Designing a Minibinder Against Carbamoyl-Phosphate Synthase

An arginine projects from a helix of the target, offering a positive charge, hydrogen-bond donors and a long aliphatic stem to any protein that approaches. The target is a glutamine-hydrolyzing carbamoyl-phosphate synthase from Bacillota, possibly a single domain of it, and the binder is a 66-residue miniprotein. All structures and effects on binding described here come from computer prediction, not from laboratory measurement.

Target sequence: MKRYLILEDGSIYEGEGFGADCESSGEVVFTTGMTGYQEAITDQSYADQILVFTNPLIGNYGITLADYESLEPQIKGVVCHQVARHPDNWRMQTTLPKFLERLNIPGLQGIDTRELVKKLRIHGTLKGKITDSKENAVKIAQELKEKILLKV

Starting binder: QPPKNIEPEDLGFNYIMIQIYLRKLRRALRNAGSAAGRARVRRSRRKLRRYIAGFIAARRVVLAAQ

Backbone model:
């Protein structure tokens, strides 16, 4: 299923959707991968943000009852290069795609995250929208520029 | 309206959410003297009932697939 990240500067990134089948908007930020993906998505400091992972693969250990505080994710979306759909961890409770799906958080894989992160470093953060159609990208970019993004 | 298709992977999802809301409920009960604390107790109990129901439904799917 094709899915897009549209940024307020007009950039369009095409990939494959995972997680929830919904649209979402937020400030686009990145993580360097020094924190595991489960810790990052449950970190309340990323509330209302779309989180870009620099790791080549995320979700490879699924979702577990790890030592992290068991906080419900407050992020608006996940962007990555590749997500594991069949993790190799017998201790996992569920997969990352299923976890996001049931929490109504959209994901986008197949993105050149190195290029995206370069852009984010130049601009700091950019507002973005995860959406299933690029046909309204110019309008969406304009709306992102004009709008203070609201949390859920 | 009918719920989304329940899958074997929902067993683990609902289990995690039960654990999250058990912790939230314990914390809310320690602070239940305020109106905000009582509201958090009510919300946590409501969420727990939902995720326990989802766990039971997912277990039925897993058992039926055996």
């Amino acid at each position: 299923m094709k899915r897009y990240l549209i940024l307020e500067d007009g950039s369009i990134y095409e990939g494959e959707g995972f997680g929830a089948d919904c649209e979402s908007s937020g400030e686009v930020v990145f993580t360097t991968g020094m924190t595991g993906y489960q810790e990052a998505i449950t970190d309340q400091s990323y509330a209302d943000q779309i989180l870009v992972f620099t790791n080549p693969l995320i979700g490879n250990y699924g979702i577990t009852l790890a030592d992290y505080e068991s906080l419900e994710p407050q992020i608006k979306g996940v962007v990555c290069h590749q997500v594991a759909r069949h993790p190799d961890n017998w201790r996992m409770q569920t997969t990352l795609p299923k976890f996001l799906e049931r929490l109504n958080i959209p994901g986008l894989q197949g993105i050149d995250t190195r290029e995206l992160v370069k852009k984010l470093r130049i601009h700091g953060t950019l507002k973005g929208k995860i959406t299933d159609s690029k046909e309204n990208a110019v309008k969406i970019a304009q709306e992102l520029k004009e709008k203070i993004l609201l949390k859920v | 309206q009918p719920p989304k298709n329940i899958e074997p992977e929902d067993l683990g999802f609902n289990y995690i959410m039960i654990q999250i809301y058990l912790r939230k409920l314990r914390r809310a009960l320690r602070n239940a003297g305020s109106a905000a604390g009582r509201a958090r107790v009510r919300r946590s109990r409501r969420k727990l009932r939902r995720y326990i129901a989802g766990f039971i439904a997912a277990r039925r799917v897993v058992l039926a697939a055996q």

The arginine is target Arg102, which shares its helix with Lys98, Phe99 and Leu103. The rest of the site lies in loops, chiefly Ile63 to Glu72 and Gln93 to Thr95. The starting binder meets this surface with its N-terminal loop and first helix. Each round mutates the current lead, the best design so far.

Round 1. If F13Y and Y21W are applied together, predicted binding goes down sharply. In the lead, both residues sit in the binder's first helix, where Phe13 rests against target Phe99, Arg102 and Leu103, and Tyr21 hydrogen-bonds to target Glu72. The variant cannot be placed on the target with confidence. One mutation adds a hydroxyl to a largely nonpolar contact and the other replaces a phenol with a bulkier indole, so either could be responsible. The starting design remains the lead.

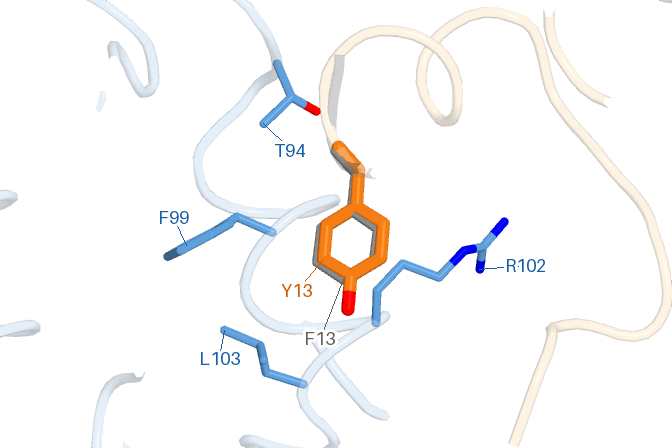
F13Y beside target Thr94, Phe99, Arg102 and Leu103, with the old side chain in gray, the new one in orange and target residues in blue. Dashes in these pictures mark polar contacts in a single prediction; the discussion ignores those that don't recur across predictions.

Round 2. The variant with D10E and F13W is predicted to bind far less tightly than the current lead. Binder Asp10, in the first helix, had formed a salt bridge with target Arg102, next to the Phe13 contact. Glutamate keeps the charge but extends it by a methylene, while tryptophan enlarges the ring. Again no reliable complex emerges, and both mutations are dropped without our knowing their separate effects.

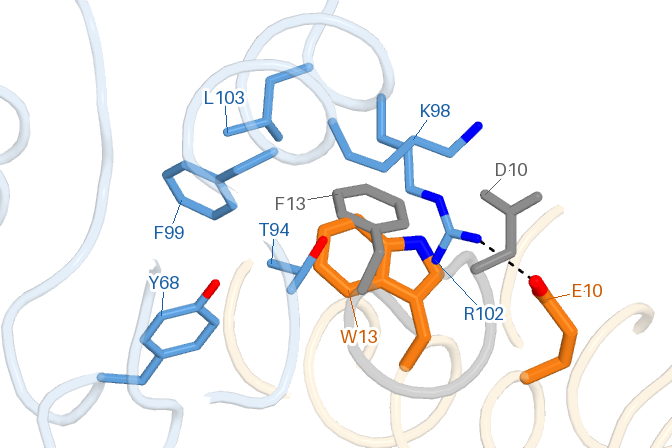
D10E and F13W near target Lys98, Phe99, Arg102 and Leu103.

Round 3. The binder is modified through F13Y alone, and its computed affinity falls steeply. The contacts of Phe13 give way to an uncertain binding position, so this mutation suffices to produce the result of round 1, whatever Y21W does. The space by target Phe99 and Leu103 probably suits a plain phenyl ring, with little room for a hydroxyl or a larger ring. Phe13 stays.

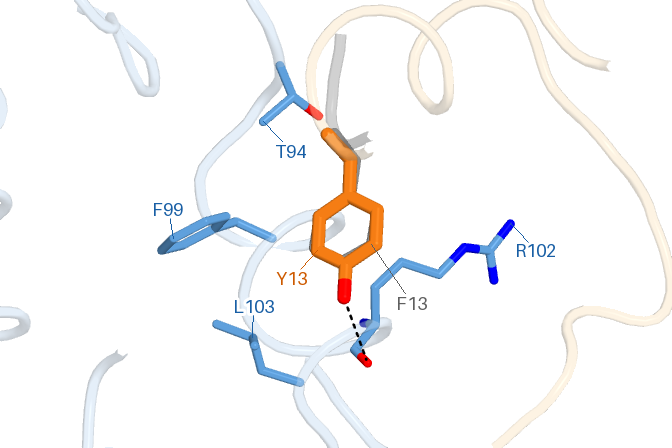
F13Y on its own, facing target Thr94, Phe99, Arg102 and Leu103.

Round 4. With E7D and K24D, the modelled association seems to improve greatly. In the binder's N-terminal loop, Asp7 keeps the salt bridge that Glu7 made with target Lys98. In the first helix, Lys24 only grazed target Glu72, whereas Asp24 lies against target Leu71. Elsewhere, binder Lys4 gains a backbone hydrogen bond to target Arg102, binder Asp10 pairs with Lys98, and binder Ile16 reaches Tyr68. Binder Met17 loses touch with target Leu103, and binder Ile20 and Arg23 no longer rest against Ser70. The shorter side chains may let the binder settle differently, though neither mutation can take the credit alone. Both enter the new lead.

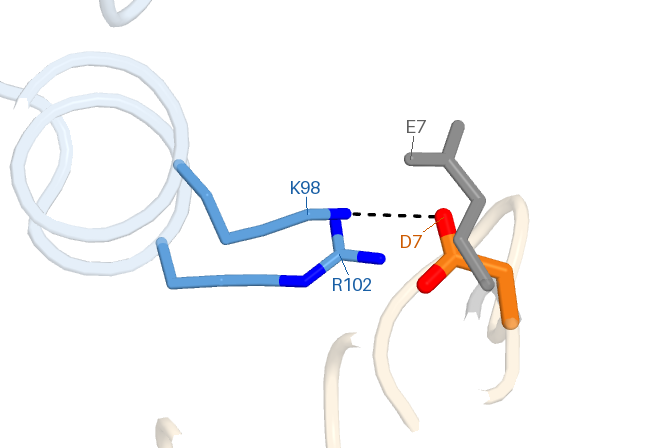
E7D with target Lys98 and Arg102.

Round 5. The binder bearing D24R is expected to stick far less well than the current lead. Asp24 sat against target Leu71, but arginine merely brushes Ser70, Leu71 and Glu72. Binder Met17 regains target Leu103, while the Lys4 backbone bond and the packing of Ile16 against Tyr68 and Tyr21 against Glu72 disappear. A nearby glutamate might seem to invite a positive charge, yet neither lysine nor arginine engages it well from here. A short acid appears to fit better, and Asp24 is kept.

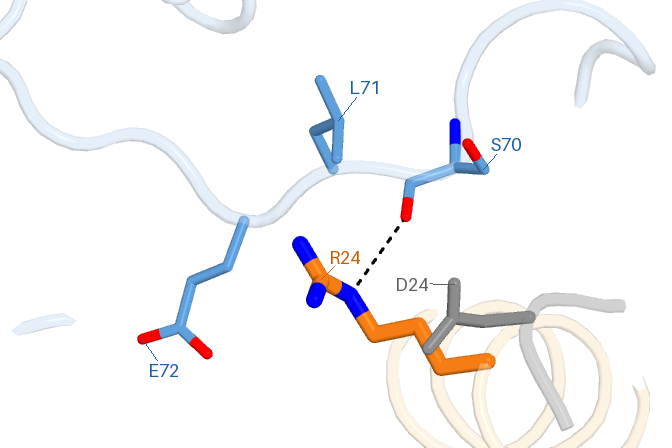
D24R near target Ser70, Leu71 and Glu72.

Round 6. As a variant of the current lead, the D7E and D10M double mutant is a much weaker predicted binder. Glu7 makes no lasting contact where Asp7 paired with target Lys98. Met10 leans on target Arg102 but cannot replace the salt bridges of Asp10 to Lys98 and Arg102. The backbone bonds from binder Lys4 and Asn5 to Arg102 also go, although binder Met17 gains target Phe99 and Leu103. Lost charge pairing is a plausible cause, and neither mutation is retained.

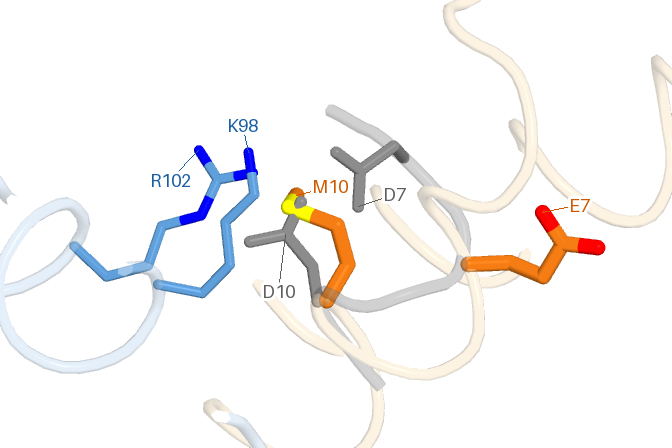
D7E and D10M opposite target Lys98 and Arg102.

Round 7. If R23I is introduced, predicted binding drops a long way. From the first helix, binder Arg23 hydrogen-bonds to the backbone of target Tyr68, Glu69 and Ser70 and lies along Glu69. Isoleucine is short, has no side-chain donor and finds no stable partner. The Asp10 bridge to target Lys98 and the Ile16 contact with Tyr68 vanish too, which suggests that holding this loop steadies the wider interface. Arg23 remains.

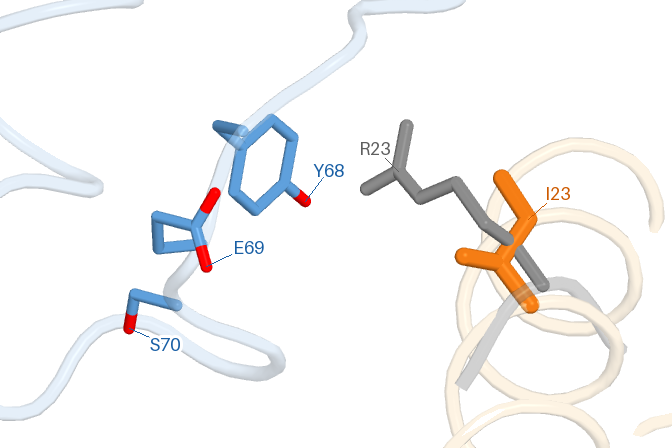
R23I beside target Tyr68, Glu69 and Ser70.

Round 8. The I16L variant is predicted to bind more tightly than the current lead. In the first helix, Ile16 touched target Ile63, Thr64, Leu65, Tyr68 and Gln93. Leu16 keeps Leu65, Tyr68 and Gln93, and here trades the others for Phe99. Leucine has the same size but branches farther from the backbone, which may fit this largely hydrophobic patch better, and it is generally more comfortable in a helix. I16L is carried forward.

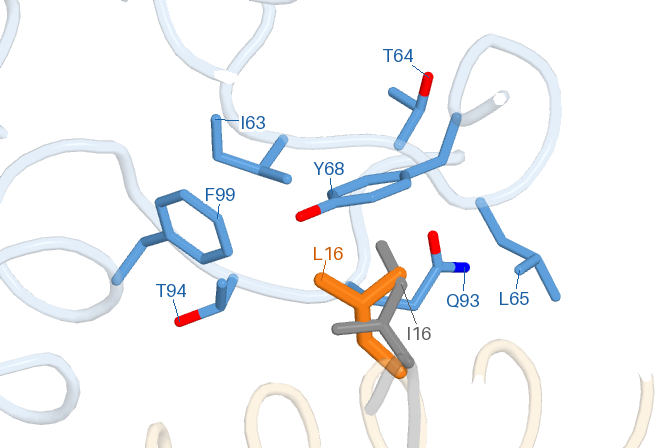
I16L among target Ile63, Leu65, Tyr68, Gln93 and Phe99.

Round 9. The next change is D10Q, and computed affinity falls heavily. Binder Asp10 bridged target Lys98 and Arg102, whereas neutral glutamine scarcely reaches Arg102. The binder's N-terminal loop loosens too, as Pro3 and Lys4 release Arg102 and Asp7 releases Lys98. Polarity alone seems insufficient, and a short, charged side chain probably organizes this whole corner. The lead keeps Asp10.

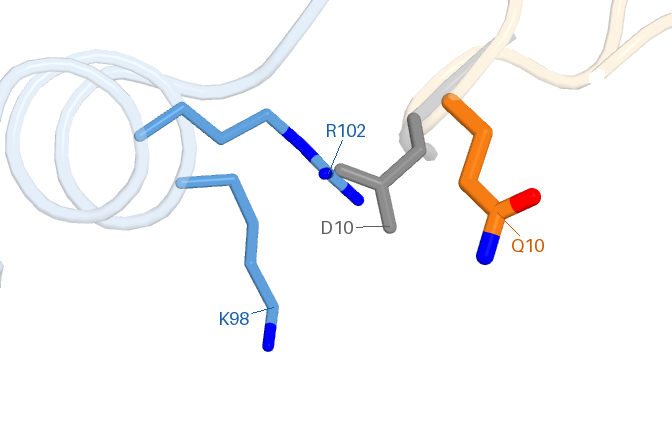
D10Q with target Lys98 and Arg102.

Round 10. With Y51V, the modelled association seems to deteriorate severely. Tyr51 reaches from the binder's second helix to hydrogen-bond with target Glu72. Valine has neither the length nor the hydroxyl to do so, and the variant has no dependable placement on the target. Losing the ring might also disturb the packing between the binder's helices. Tyr51 is retained.

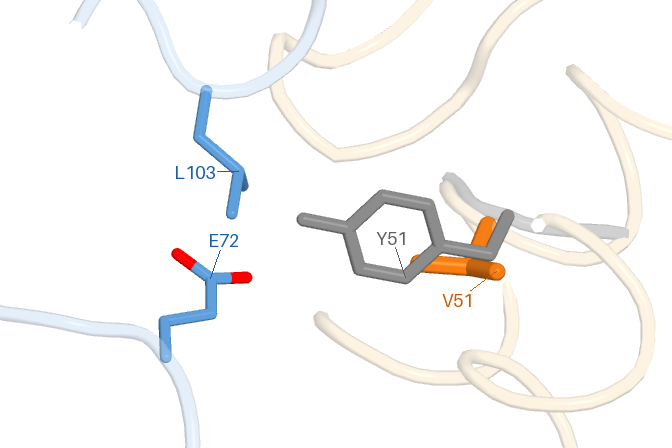
Y51V near target Glu72 and Leu103, with the variant laid onto the earlier design's pose.

Round 11. The binder bearing R23Y is expected to hold the target much less well than the current lead. Arg23 bonded to the backbone of target Tyr68 and rested along Glu69, but tyrosine maintains no contact. Binder Leu16 also slips from Tyr68, and binder Lys47 loses its packing against target Glu72. Taken with R23I, this suggests that the loop needs the flexible reach and donors of arginine, which stays.

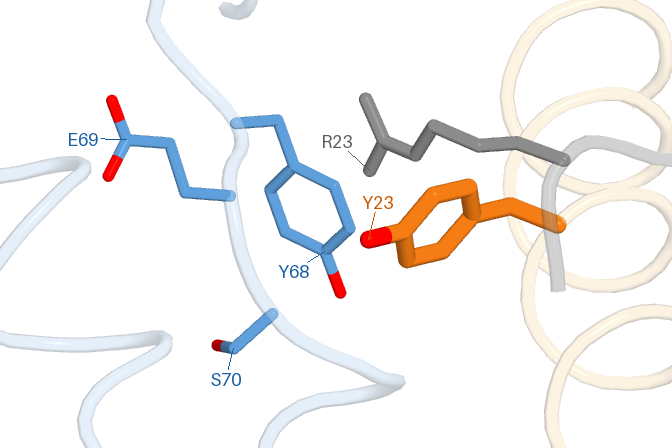
R23Y beside target Tyr68, Glu69 and Ser70.

Round 12. As a variant of the current lead, R27Y is about equally effective in the prediction. Position 27 lies one helical turn beyond binder Arg23, and neither arginine nor tyrosine makes steady contact with the target from there. That probably explains why such a large chemical change matters so little. The lead is unchanged.

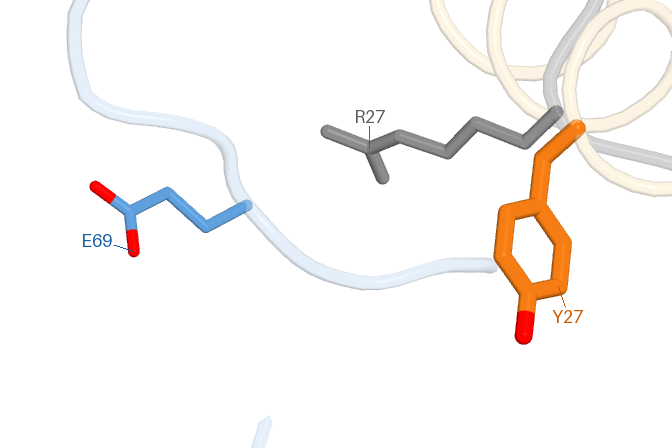
R27Y with target Glu69 nearby.

Round 13. If Q19D is applied, predicted binding goes down substantially. Binder Gln19, in the first helix, lies against target Leu65, and so does Asp19. Binder Tyr15 gains a Leu65 contact, but Asp10 loses target Lys98, Phe13 loses Thr94, and Leu16 loses Tyr68. A charge beside a leucine may be costly to shield from water, and aspartate is a poorer helix former than glutamine. Gln19 is kept.

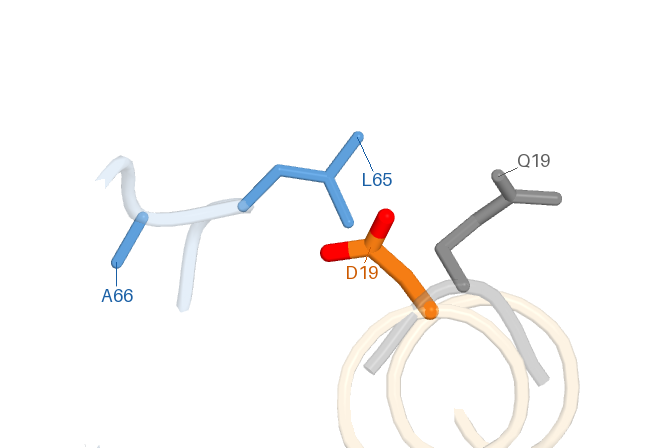
Q19D next to target Leu65 and Ala66.

Round 14. The variant with N5H and E9A is predicted to bind less tightly than the current lead. In the binder's loop, His5 lacks the backbone hydrogen bond that Asn5 made to target Arg102, and Pro3 and Lys4 also let go of that arginine. In the first helix, Ala9 still touches target Lys98 and has a backbone bond to Thr94, but lacks the hydrogen bond of Glu9 to Thr95. Either set of losses could account for the decline, and both mutations are set aside.

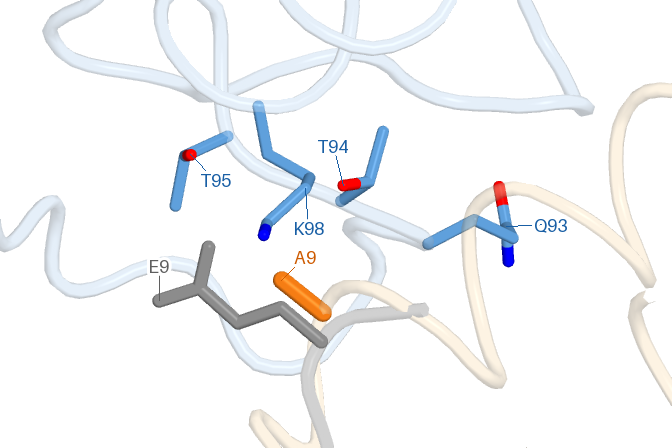
E9A near target Gln93, Thr94, Thr95 and Lys98.

Round 15. The binder is altered through R27K, and its computed affinity holds about steady. Lysine preserves the positive charge and, like arginine, forms no persistent contact with the target. Together with R27Y, this points to a tolerant position outside the working interface. The lead retains Arg27.

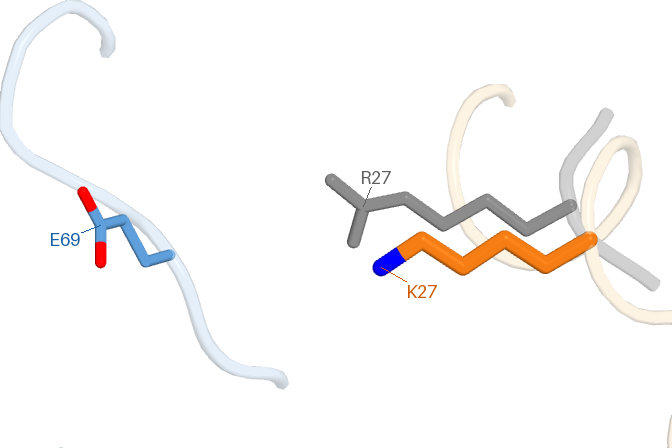
R27K in the vicinity of target Glu69.

Round 16. With A57I, the modelled association seems to improve. Position 57 is in the binder's second helix, and neither alanine nor isoleucine has a stable target contact, so the interface does not explain the gain. A larger hydrophobic side chain might support the binder's own fold, but that is conjecture. A57I joins the lead.

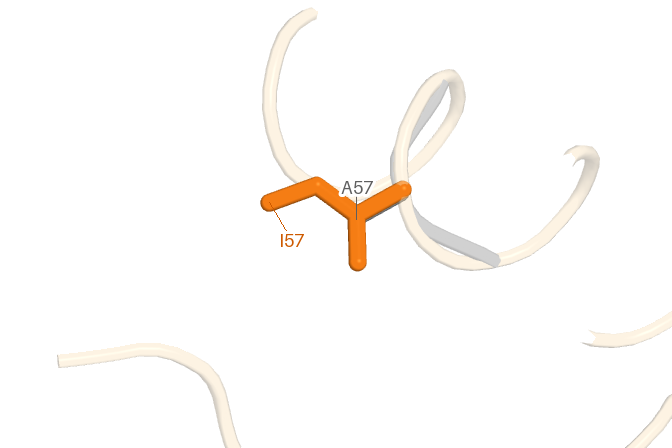
A57I, with no target residue close enough to be drawn.

Round 17. The binder bearing Y21G is expected to stick far worse than the current lead. Binder Tyr21 lay against target Leu71 and Glu72 and hydrogen-bonded to the latter. Glycine removes both ring and hydroxyl and tends to destabilize a helix, and any of these changes could be why no trustworthy complex appears. Tyr21 stays.

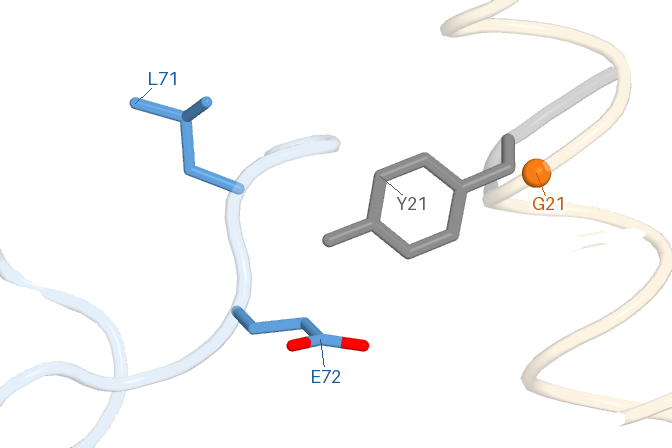
Y21G opposite target Leu71 and Glu72.

Round 18. As a variant of the current lead, D10Y is a far weaker predicted binder. Tyrosine rests against target Arg102, but the salt bridges of Asp10 to Lys98 and Arg102 are gone. As with D10Q, binder Pro3, Lys4 and Asp7 lose their partners. Every replacement tried at position 10 is longer than aspartate and all but glutamate are neutral, so compactness may matter along with charge. Asp10 remains.

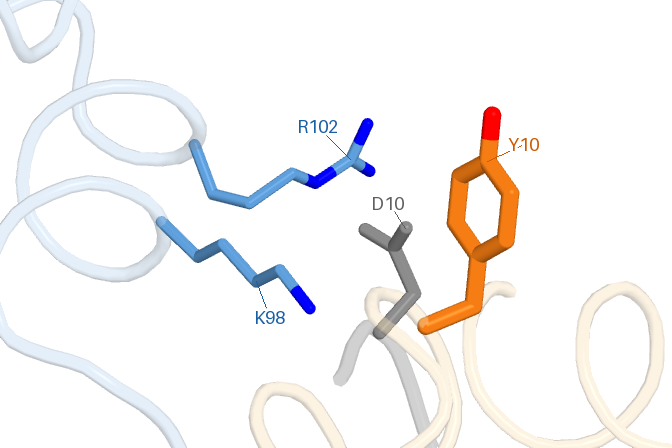
D10Y facing target Lys98 and Arg102.

Round 19. If D7E is made by itself, predicted binding goes down. Glu7 preserves the salt bridge to target Lys98, and binder Asn5 gains a backbone bond to Arg102, but binder Glu9 loses both its hydrogen bond and its packing with target Thr95. The extra methylene may shift the start of the helix. This hints that E7D contributed in round 4, although the surrounding design has since changed. Asp7 is kept.

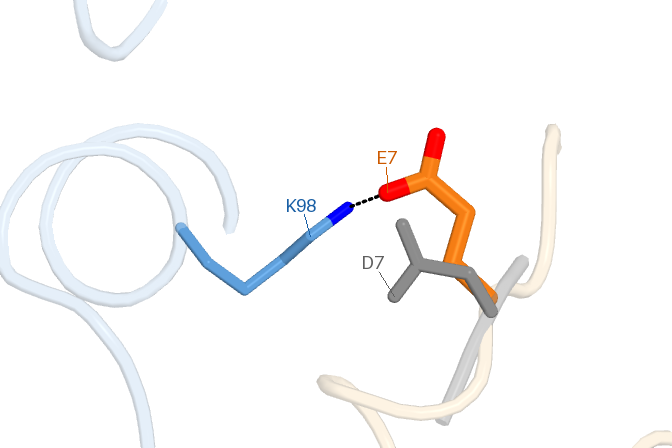
D7E with target Lys98.

The best design overall is the lead from round 16, carrying E7D, I16L, K24D and A57I. It is predicted to bind far better than the starting design, with a confidently modelled interface.

Final binder: QPPKNIDPEDLGFNYLMIQIYLRDLRRALRNAGSAAGRARVRRSRRKLRRYIAGFIIARRVVLAAQ

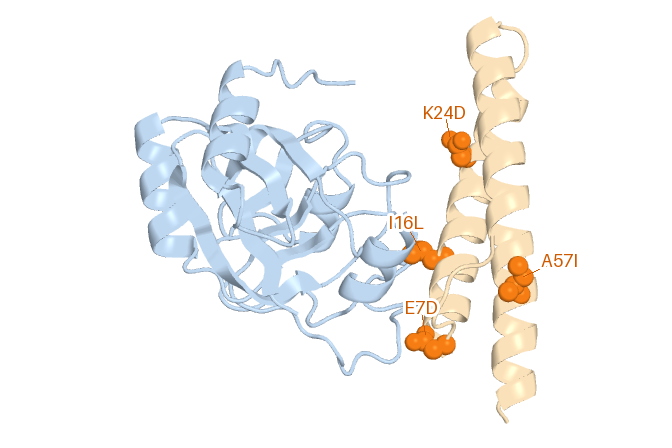
The final complex, with the target in pale blue, the binder in pale orange and side chains that differ from the start as orange spheres.

For this target, the predictions favor short acids at binder positions 7 and 10, facing target Lys98 and Arg102, with the binder's N-terminal loop lying against that arginine and Glu9 reaching target Thr95. In the middle, they favor phenylalanine at 13 against target Phe99 and Leu103, leucine at 16 against Leu65, Tyr68 and Phe99, and neutral glutamine at 19 beside Leu65. At the far end, they favor arginine at 23 for the target's loop backbone, aspartate at 24 beside Leu71, and tyrosines at 21 and 51 for target Glu72, which also pairs with binder Lys47. Away from the interface, position 27 tolerates the changes tried, and isoleucine is preferred to alanine at 57.

The predictions argue against lengthening the acid at 7, neutralizing position 10, enlarging the ring at 13, or placing an acid at 19 or a long basic residue at 24. They also disfavor giving up the hydrogen-bonding side chains at 21, 23 and 51.